Engineer: The target is mitochondrial methylmalonyl-CoA epimerase: MCSKPTDRLFKLGKLNHVAIAVPDIDQAAAMYRDTLGAKVSEKHAQPDHGVYTVFVELGDTKIELLYPMGDNSPIQNFLDKNKNGGMHHICLEVDNIHEAIKAVSAQKIRTLGKEPKIGAHGKPVIFLHPKDCNGTLVELEEQ

The starting minibinder is: SEELIERLKELMKRAERLIKMAEEVIEKGKGGTRMADLLELNVEEFEEEMEEFIADVIEELASQ

Co-folded model of the target and the binder:
């Protein structure tokens, strides 16, 4: 018996990144670079998002290391509860974020905010509520 | 208890951080960035932790 084709009005792409909040971004970057031999970017300041970032390149995806910038960073509370760091969110690519929002909303999966916003990388993004995603903060990013 | 007092101190630090995040969103017009959405999540988590704290205080007082 053939399965029915999907009538989804958007296409899920690749895992864009896994974001890991860390208490010491230089030490975390050095572990990936020096111990694991990964290609690691320079540290980037993103003041509009209250974080420093470092990318660990892993072929078609990457790890995004996050460190708080300023005393108003949106990830400081996460680090206060996770003193050694941890995975903060994953980011999945979509080709049509508004259609993706409609699809998740139809299944009662909440979003944070009602409209996509511009993410740290200049693309439209929206988070899915972690209580509706098995405790995982899922970010959708339009490509 | 000392544990409850320490939890309250941590909640106050988180509240102070939420105020600073809200000021950043309002003052710098960052309502169009994902910082506003993460603020929403952080506020929800704070509310839940405060509710749990209040319940624990009530339970402790009832046991005395």

Analyst: All structures and binding outcomes here are computational estimates, not measurements.

Engineer: Does Met21→Tyr + Glu24→Tyr + Leu38→Arg in the binder give the target a stronger partner?

Analyst: No, a far weaker one is predicted, so the starting design remains our reference. There, binder Met21 and Glu24 meet target Asn72, while Leu38 rests against target Pro74 and Phe127. The mutant cannot be placed reliably, so its contacts are unknown. Extra bulk, or a charge on that nonpolar patch, may be responsible.

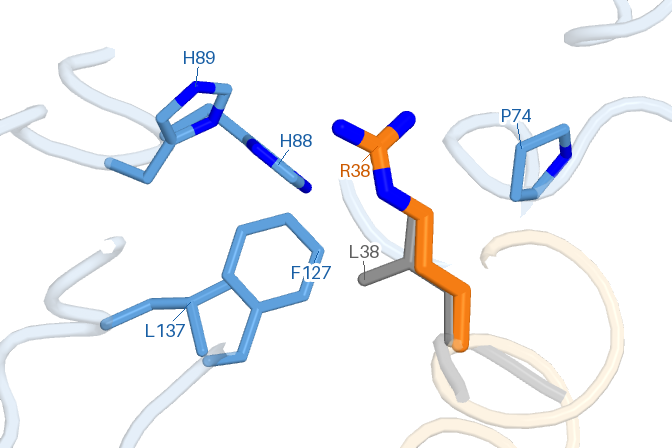
Leu38→Arg near target Pro74, Phe127 and Leu137, with the old side chain gray, the new one orange and target residues blue. The close-ups each come from a single predicted structure, whose polar contacts are dashed; the description keeps to bonds found in a majority of the models.

Engineer: Does Lys20→Arg + Leu41→Gln strengthen binding?

Analyst: No, predicted binding gets weaker. Binder position 20 trades its salt bridge with target Asp71 for a hydrogen bond to that residue's backbone. Gln41 keeps leucine's contacts with target Leu112 and Pro130 but loses Leu137. A polar amide probably suits that greasy surface poorly, though neither change is tested alone.

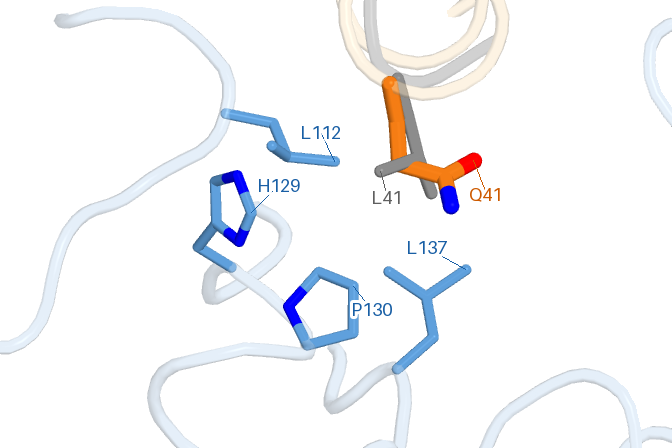
Leu41→Gln beside target Leu112, Pro130 and Leu137.

Engineer: Is Arg17→Leu + Glu49→Ala expected to keep, gain or lose binding?

Analyst: It is likely to keep it, and the reference stays. Binder Leu17 lies against target Asn72, Gln76 and Asn77, without arginine's hydrogen bond to Asn77 or salt bridge to Asp80. Ala49 gives up the bridge to target Lys81. Binder Lys13 now pairs with target Asp80, which may compensate.

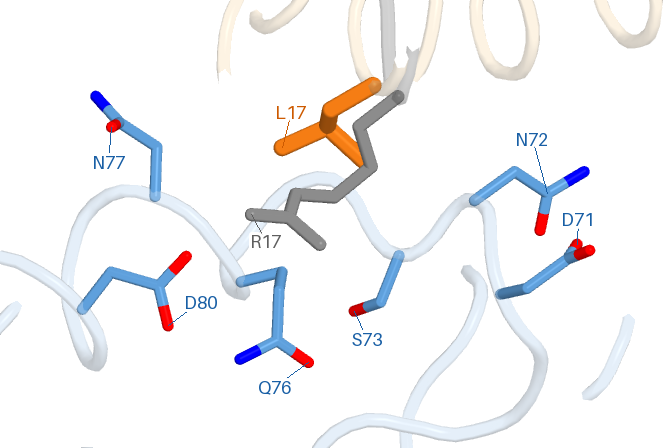
Arg17→Leu among target Asn72, Gln76, Asn77 and Asp80.

Engineer: How does Arg14→His + Lys20→Arg + Arg34→Thr affect the favourability of binding?

Analyst: It goes up in the prediction, making this mutant the reference. Binder His14 removes a positive charge near target Lys81 and hydrogen-bonds to Asn77. Arg20 keeps the salt bridge to target Asp71 and also bonds to its backbone. Thr34 loses target Val125 and the bridge to Glu139, but retains Phe127 and hydrogen-bonds to His49. Less repulsion and new hydrogen bonds may both help.

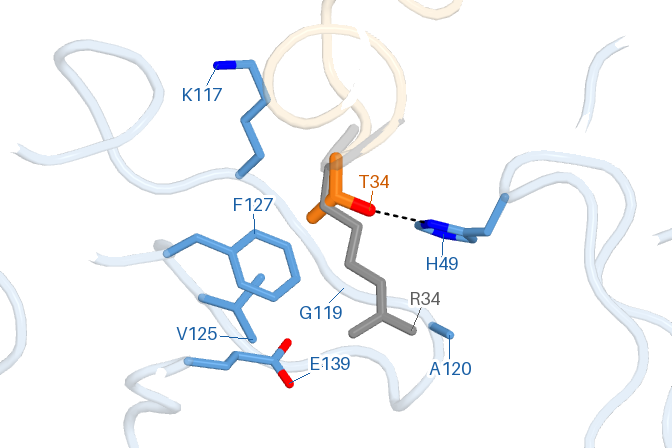
Arg34→Thr near target His49, Val125, Phe127 and Glu139.

Engineer: So if I introduce Asp37→Lys + Leu38→Trp, does binding go down?

Analyst: Yes, predicted binding drops sharply. Binder position 37 switches its salt bridge from target Lys117 to Glu139, and Trp38 adds target His49 and His88 to leucine's contacts. Those gains don't explain the loss. Possibly the new lysine is repelled by target Lys117, or tryptophan is too bulky.

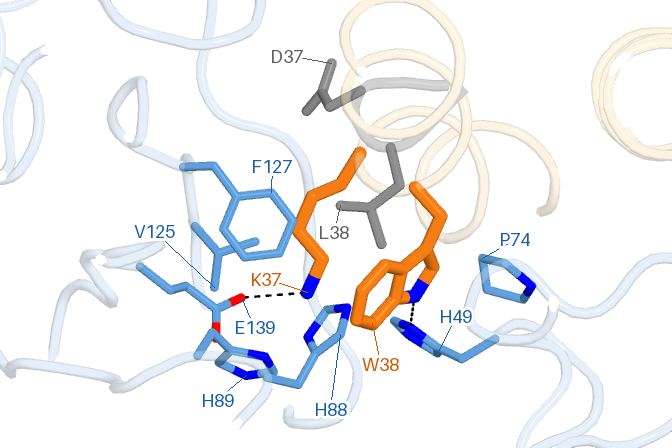
Leu38→Trp and Asp37→Lys with target His49, Pro74, Phe127 and Glu139.

Engineer: Does Asp37→Glu + Asn42→Asp + Glu48→Asp make a stronger partner than the reference?

Analyst: No, a weaker one, as modelled. Binder positions 37 and 48 keep their salt bridges to target Lys117 and Lys131. Asp42 still bonds to target Asn77 but loses the backbone of Pro74. Unlike asparagine, aspartate cannot donate a hydrogen bond to a carbonyl, which may contribute.

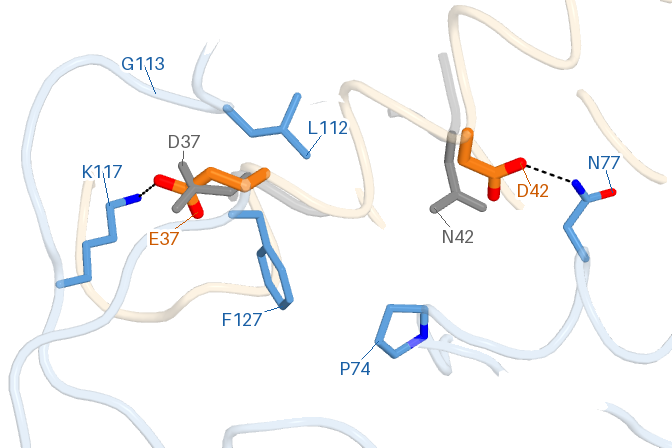
Asp37→Glu and Asn42→Asp with target Pro74, Asn77 and Lys117.

Engineer: Does Arg20→His + Met21→Ile + Glu45→Ala strengthen binding?

Analyst: No, computed binding weakens. Binder His20 still touches target Asp71, but without the salt bridge or backbone hydrogen bond, plausibly because histidine is shorter and mostly neutral. Ile21 retains target Asn72 and Pro74 and adds Ser73. Binder Glu45 has little contact to lose.

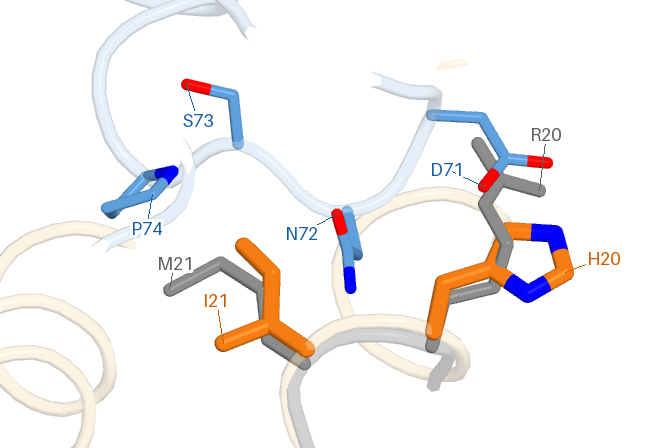
Met21→Ile and Arg20→His along target Asp71, Asn72, Ser73 and Pro74.

Engineer: Should Arg20→Lys + Thr34→Gln + Glu45→Gln keep, gain or lose binding?

Analyst: It is expected to keep it, leaving the reference unchanged. Binder Lys20 preserves the salt bridge to target Asp71, though not the backbone bond. Gln34 stays on target Phe127 and hydrogen-bonds to Glu139 instead of His49, perhaps an even exchange. Binder Gln45 makes no lasting contact.

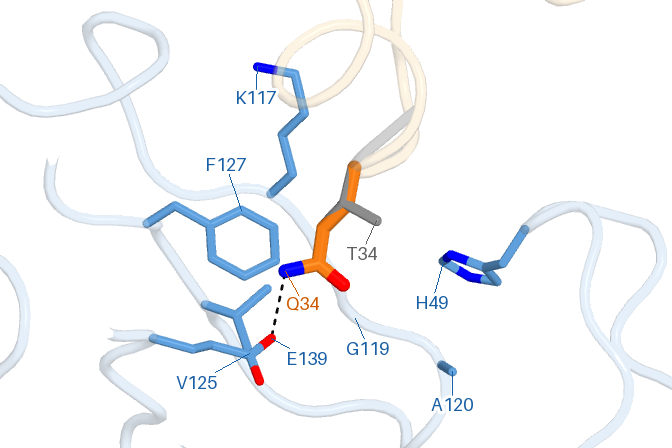
Thr34→Gln near target His49, Val125, Phe127 and Glu139.

Engineer: What does Arg17→Asp + Gly31→Lys + Glu44→Leu do to the favourability of binding?

Analyst: It is predicted to go down. Binder Asp17 replaces a salt bridge to target Asp80 with a like charge, probably a cost even though binder Lys13 takes over the pairing. Leu44 cannot keep the hydrogen bond to target His129. Position 31 only grazes target Lys117 either way.

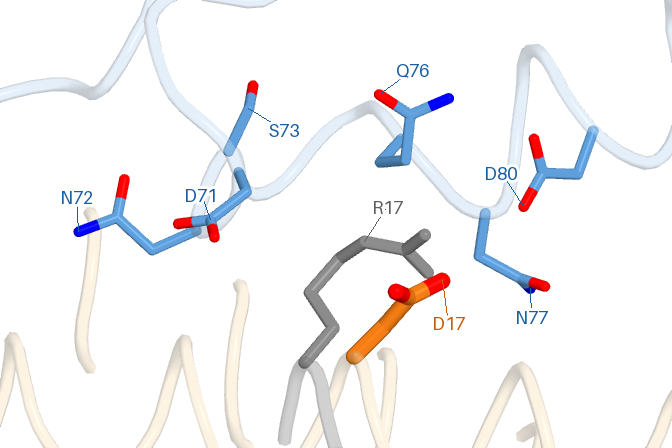
Arg17→Asp near target Gln76, Asn77 and Asp80.

Engineer: If I introduce Met21→His + Glu40→Gln, does binding go down?

Analyst: Yes, modelled binding drops. Binder Gln40 preserves the contact with target Leu112 and the bond to the Gly113 backbone. His21 keeps target Pro74 but loses Asn72, suggesting that flexible methionine follows this loop better than a rigid ring.

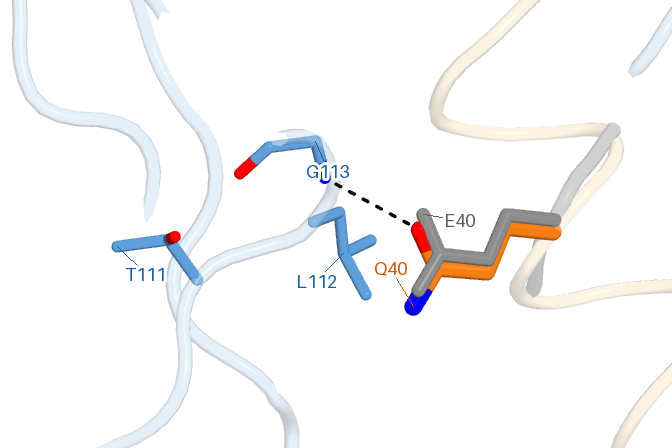
Glu40→Gln beside target Thr111, Leu112 and Gly113.

Engineer: Does Leu41→Ile + Glu49→Leu give the target a stronger partner?

Analyst: No, a weaker one is expected. Binder Ile41 reaches target His129 instead of Leu137, and Leu49 loses the salt bridge to target Lys81. The earlier Ala49 mutant tolerates losing that bridge, so I suspect isoleucine's different branching fits the nonpolar patch less well.

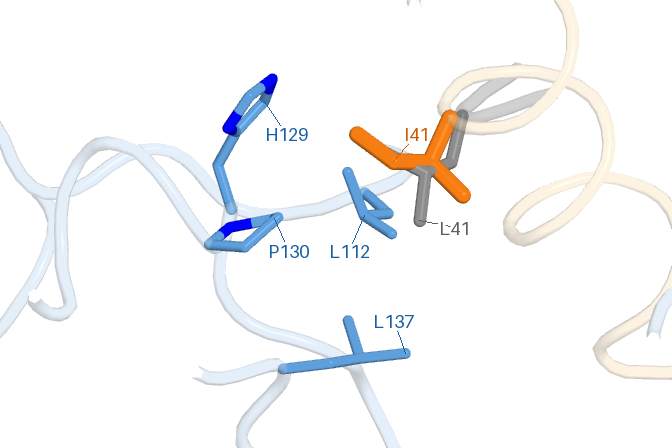
Leu41→Ile among target Leu112, His129, Pro130 and Leu137.

Engineer: Does Gly32→Arg + Asp37→Leu strengthen binding?

Analyst: No, predicted binding stays about the same, so neither change is kept. Binder Leu37 loses the salt bridge to target Lys117 but gains contact with Ile126 and Phe127. Arg32 forms a backbone-to-backbone hydrogen bond with target Ile118, which glycine only brushes. These gains may offset the lost charge pair.

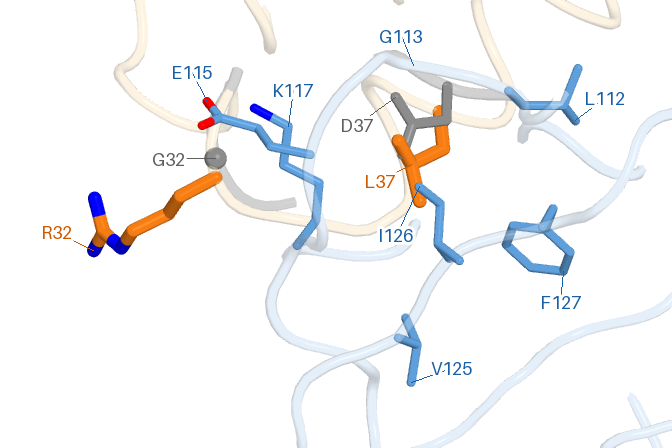
Asp37→Leu and Gly32→Arg with target Leu112, Lys117, Ile126 and Phe127.

Engineer: Is Arg17→Trp + Asp37→Ile likely to keep, gain or lose binding?

Analyst: It is predicted to lose a great deal. Binder Trp17 touches target Gln76 and Asn77 but lacks arginine's polar bonds. Ile37 gains target Phe127 while losing the bridge to Lys117. Binder Arg20 and Met21 also lose packing against the target loop around Asn72, so the large ring may disturb how the first helix sits.

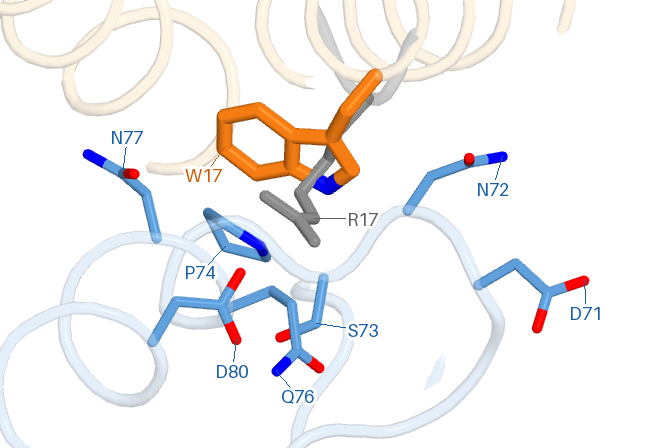
Arg17→Trp near target Asn72, Gln76, Asn77 and Asp80.

Engineer: How is the favourability of binding affected by Glu10→Leu + Met35→Tyr?

Analyst: It rises in the prediction, and this mutant becomes the reference. Binder Leu10 removes a negative charge near target Asp80. On the second helix, Tyr35 keeps methionine's contact with target His49, adds Pro74 and hydrogen-bonds to the Asn72 backbone. Relief of repulsion, tyrosine's ring and hydroxyl, or both could account for the gain.

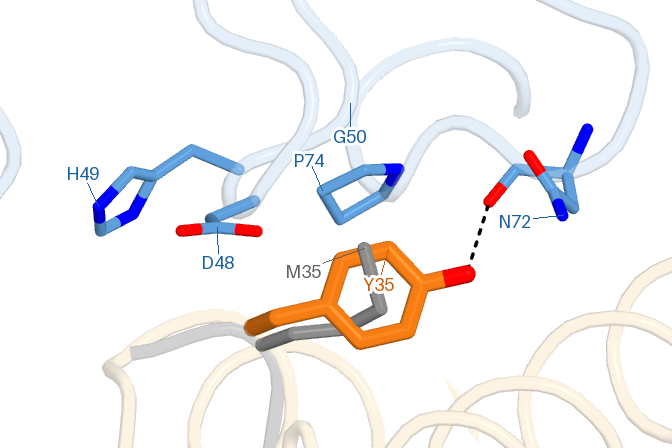
Met35→Tyr among target His49, Asn72 and Pro74.

Engineer: So with Arg20→His + Met21→Thr, does binding go down?

Analyst: Yes, computed binding falls steeply. Binder His20 leaves target Asp71 for Asn72. Thr21 bonds to the target Asn72 backbone but gives up methionine's packing there and on Pro74. Both His20 mutants lose the salt bridge and fare worse, but both also replace binder Met21, so the effects cannot be separated.

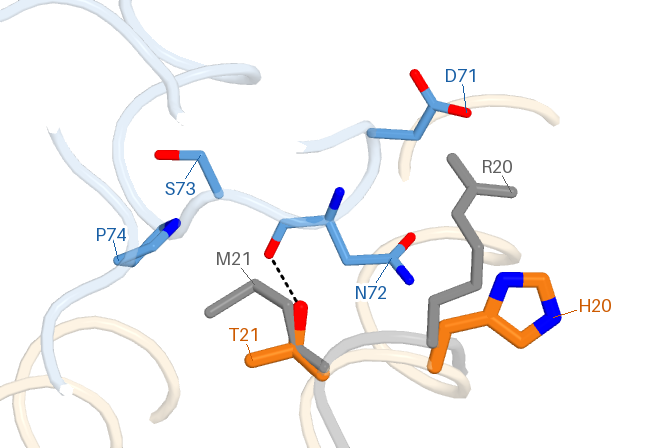
Arg20→His and Met21→Thr beside target Asp71, Asn72 and Pro74.

Engineer: Does Glu44→Asp + Glu49→Asp make a stronger partner?

Analyst: Yes, a stronger one is predicted, and it becomes the reference. Binder Asp44 keeps the hydrogen bond to target His129, and Asp49 the salt bridge to target Lys81. Binder Glu40 regains contact with target Leu112. Such similar contacts explain little, though shorter side chains may sacrifice less freedom on binding.

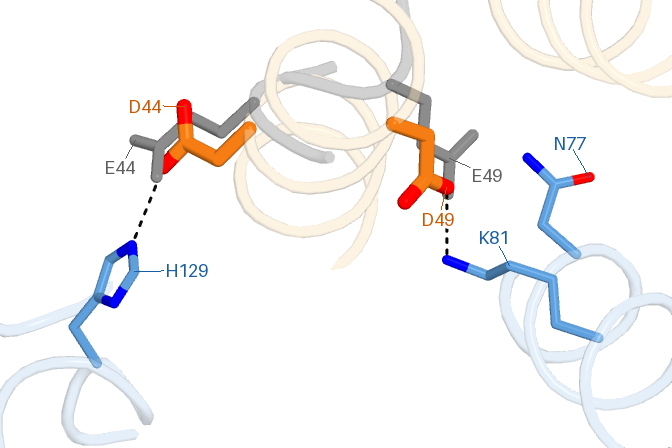
Glu49→Asp and Glu44→Asp with target Asn77, Lys81 and His129.

Engineer: Does Arg17→Lys + Leu41→Phe strengthen binding?

Analyst: No, modelled binding gets much weaker. Binder Lys17 keeps only the backbone bond to target Asp71, losing Gln76, Asn77 and Asp80. Phe41 misses target Leu137, and binder Arg20 loses its polar bonds to target Asp71. Preserving charge and hydrophobicity without shape seems insufficient here.

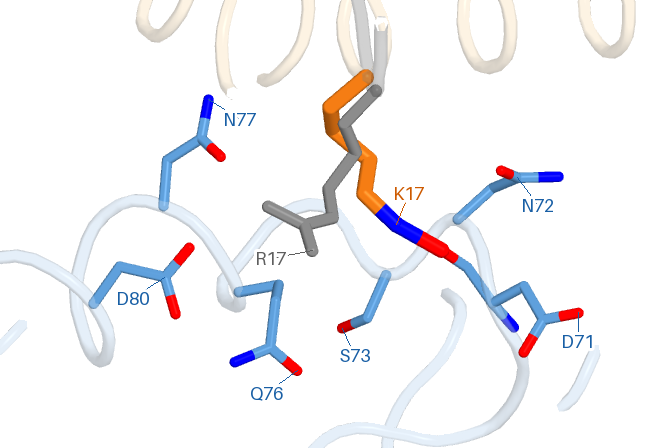
Arg17→Lys near target Asp71, Gln76, Asn77 and Asp80.

Engineer: Which design is best overall?

Analyst: The one carrying Glu10→Leu + Arg14→His + Lys20→Arg + Arg34→Thr + Met35→Tyr + Glu44→Asp + Glu49→Asp. It is predicted to bind far better than the start, with a confidently modelled interface.

Its sequence is: SEELIERLKLLMKHAERLIRMAEEVIEKGKGGTTYADLLELNVDEFEEDMEEFIADVIEELASQ

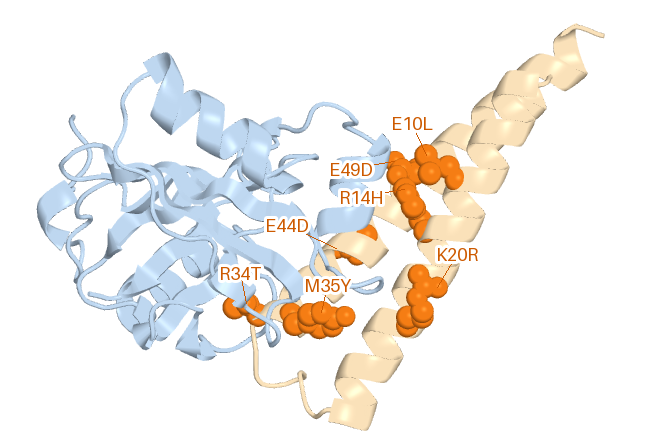
The final complex, with the target pale blue, the binder pale orange and side chains that differ from the start as orange spheres.

Engineer: What does this target want from a binder?

Analyst: Because the changes come in groups, single-position preferences are inferences. The predictions favour a nonpolar centre: binder Met21 on target Pro74, Leu38 on target Pro74 and Phe127, and Leu41 on target Leu112, Pro130 and Leu137. Every mutant replacing one of these fares worse. Beside them, binder Tyr35 offers both a ring and a hydrogen bond.

Around that centre, they favour matched polar partners: arginine or lysine at binder position 20 for target Asp71, Arg17 for target Asn77 and Asp80, Thr34 for target His49, Asn42 for the target Pro74 backbone, and short acids at 44 and 49 for target His129 and Lys81. Binder Asp37 pairs with target Lys117, although leucine is tolerated there, as at 17, in mutants that gain other contacts.

They disfavour like charges near target Asp80, Lys81 or Lys117, histidine at binder position 20, and bulky aromatics at binder positions 17, 21, 38 and 41.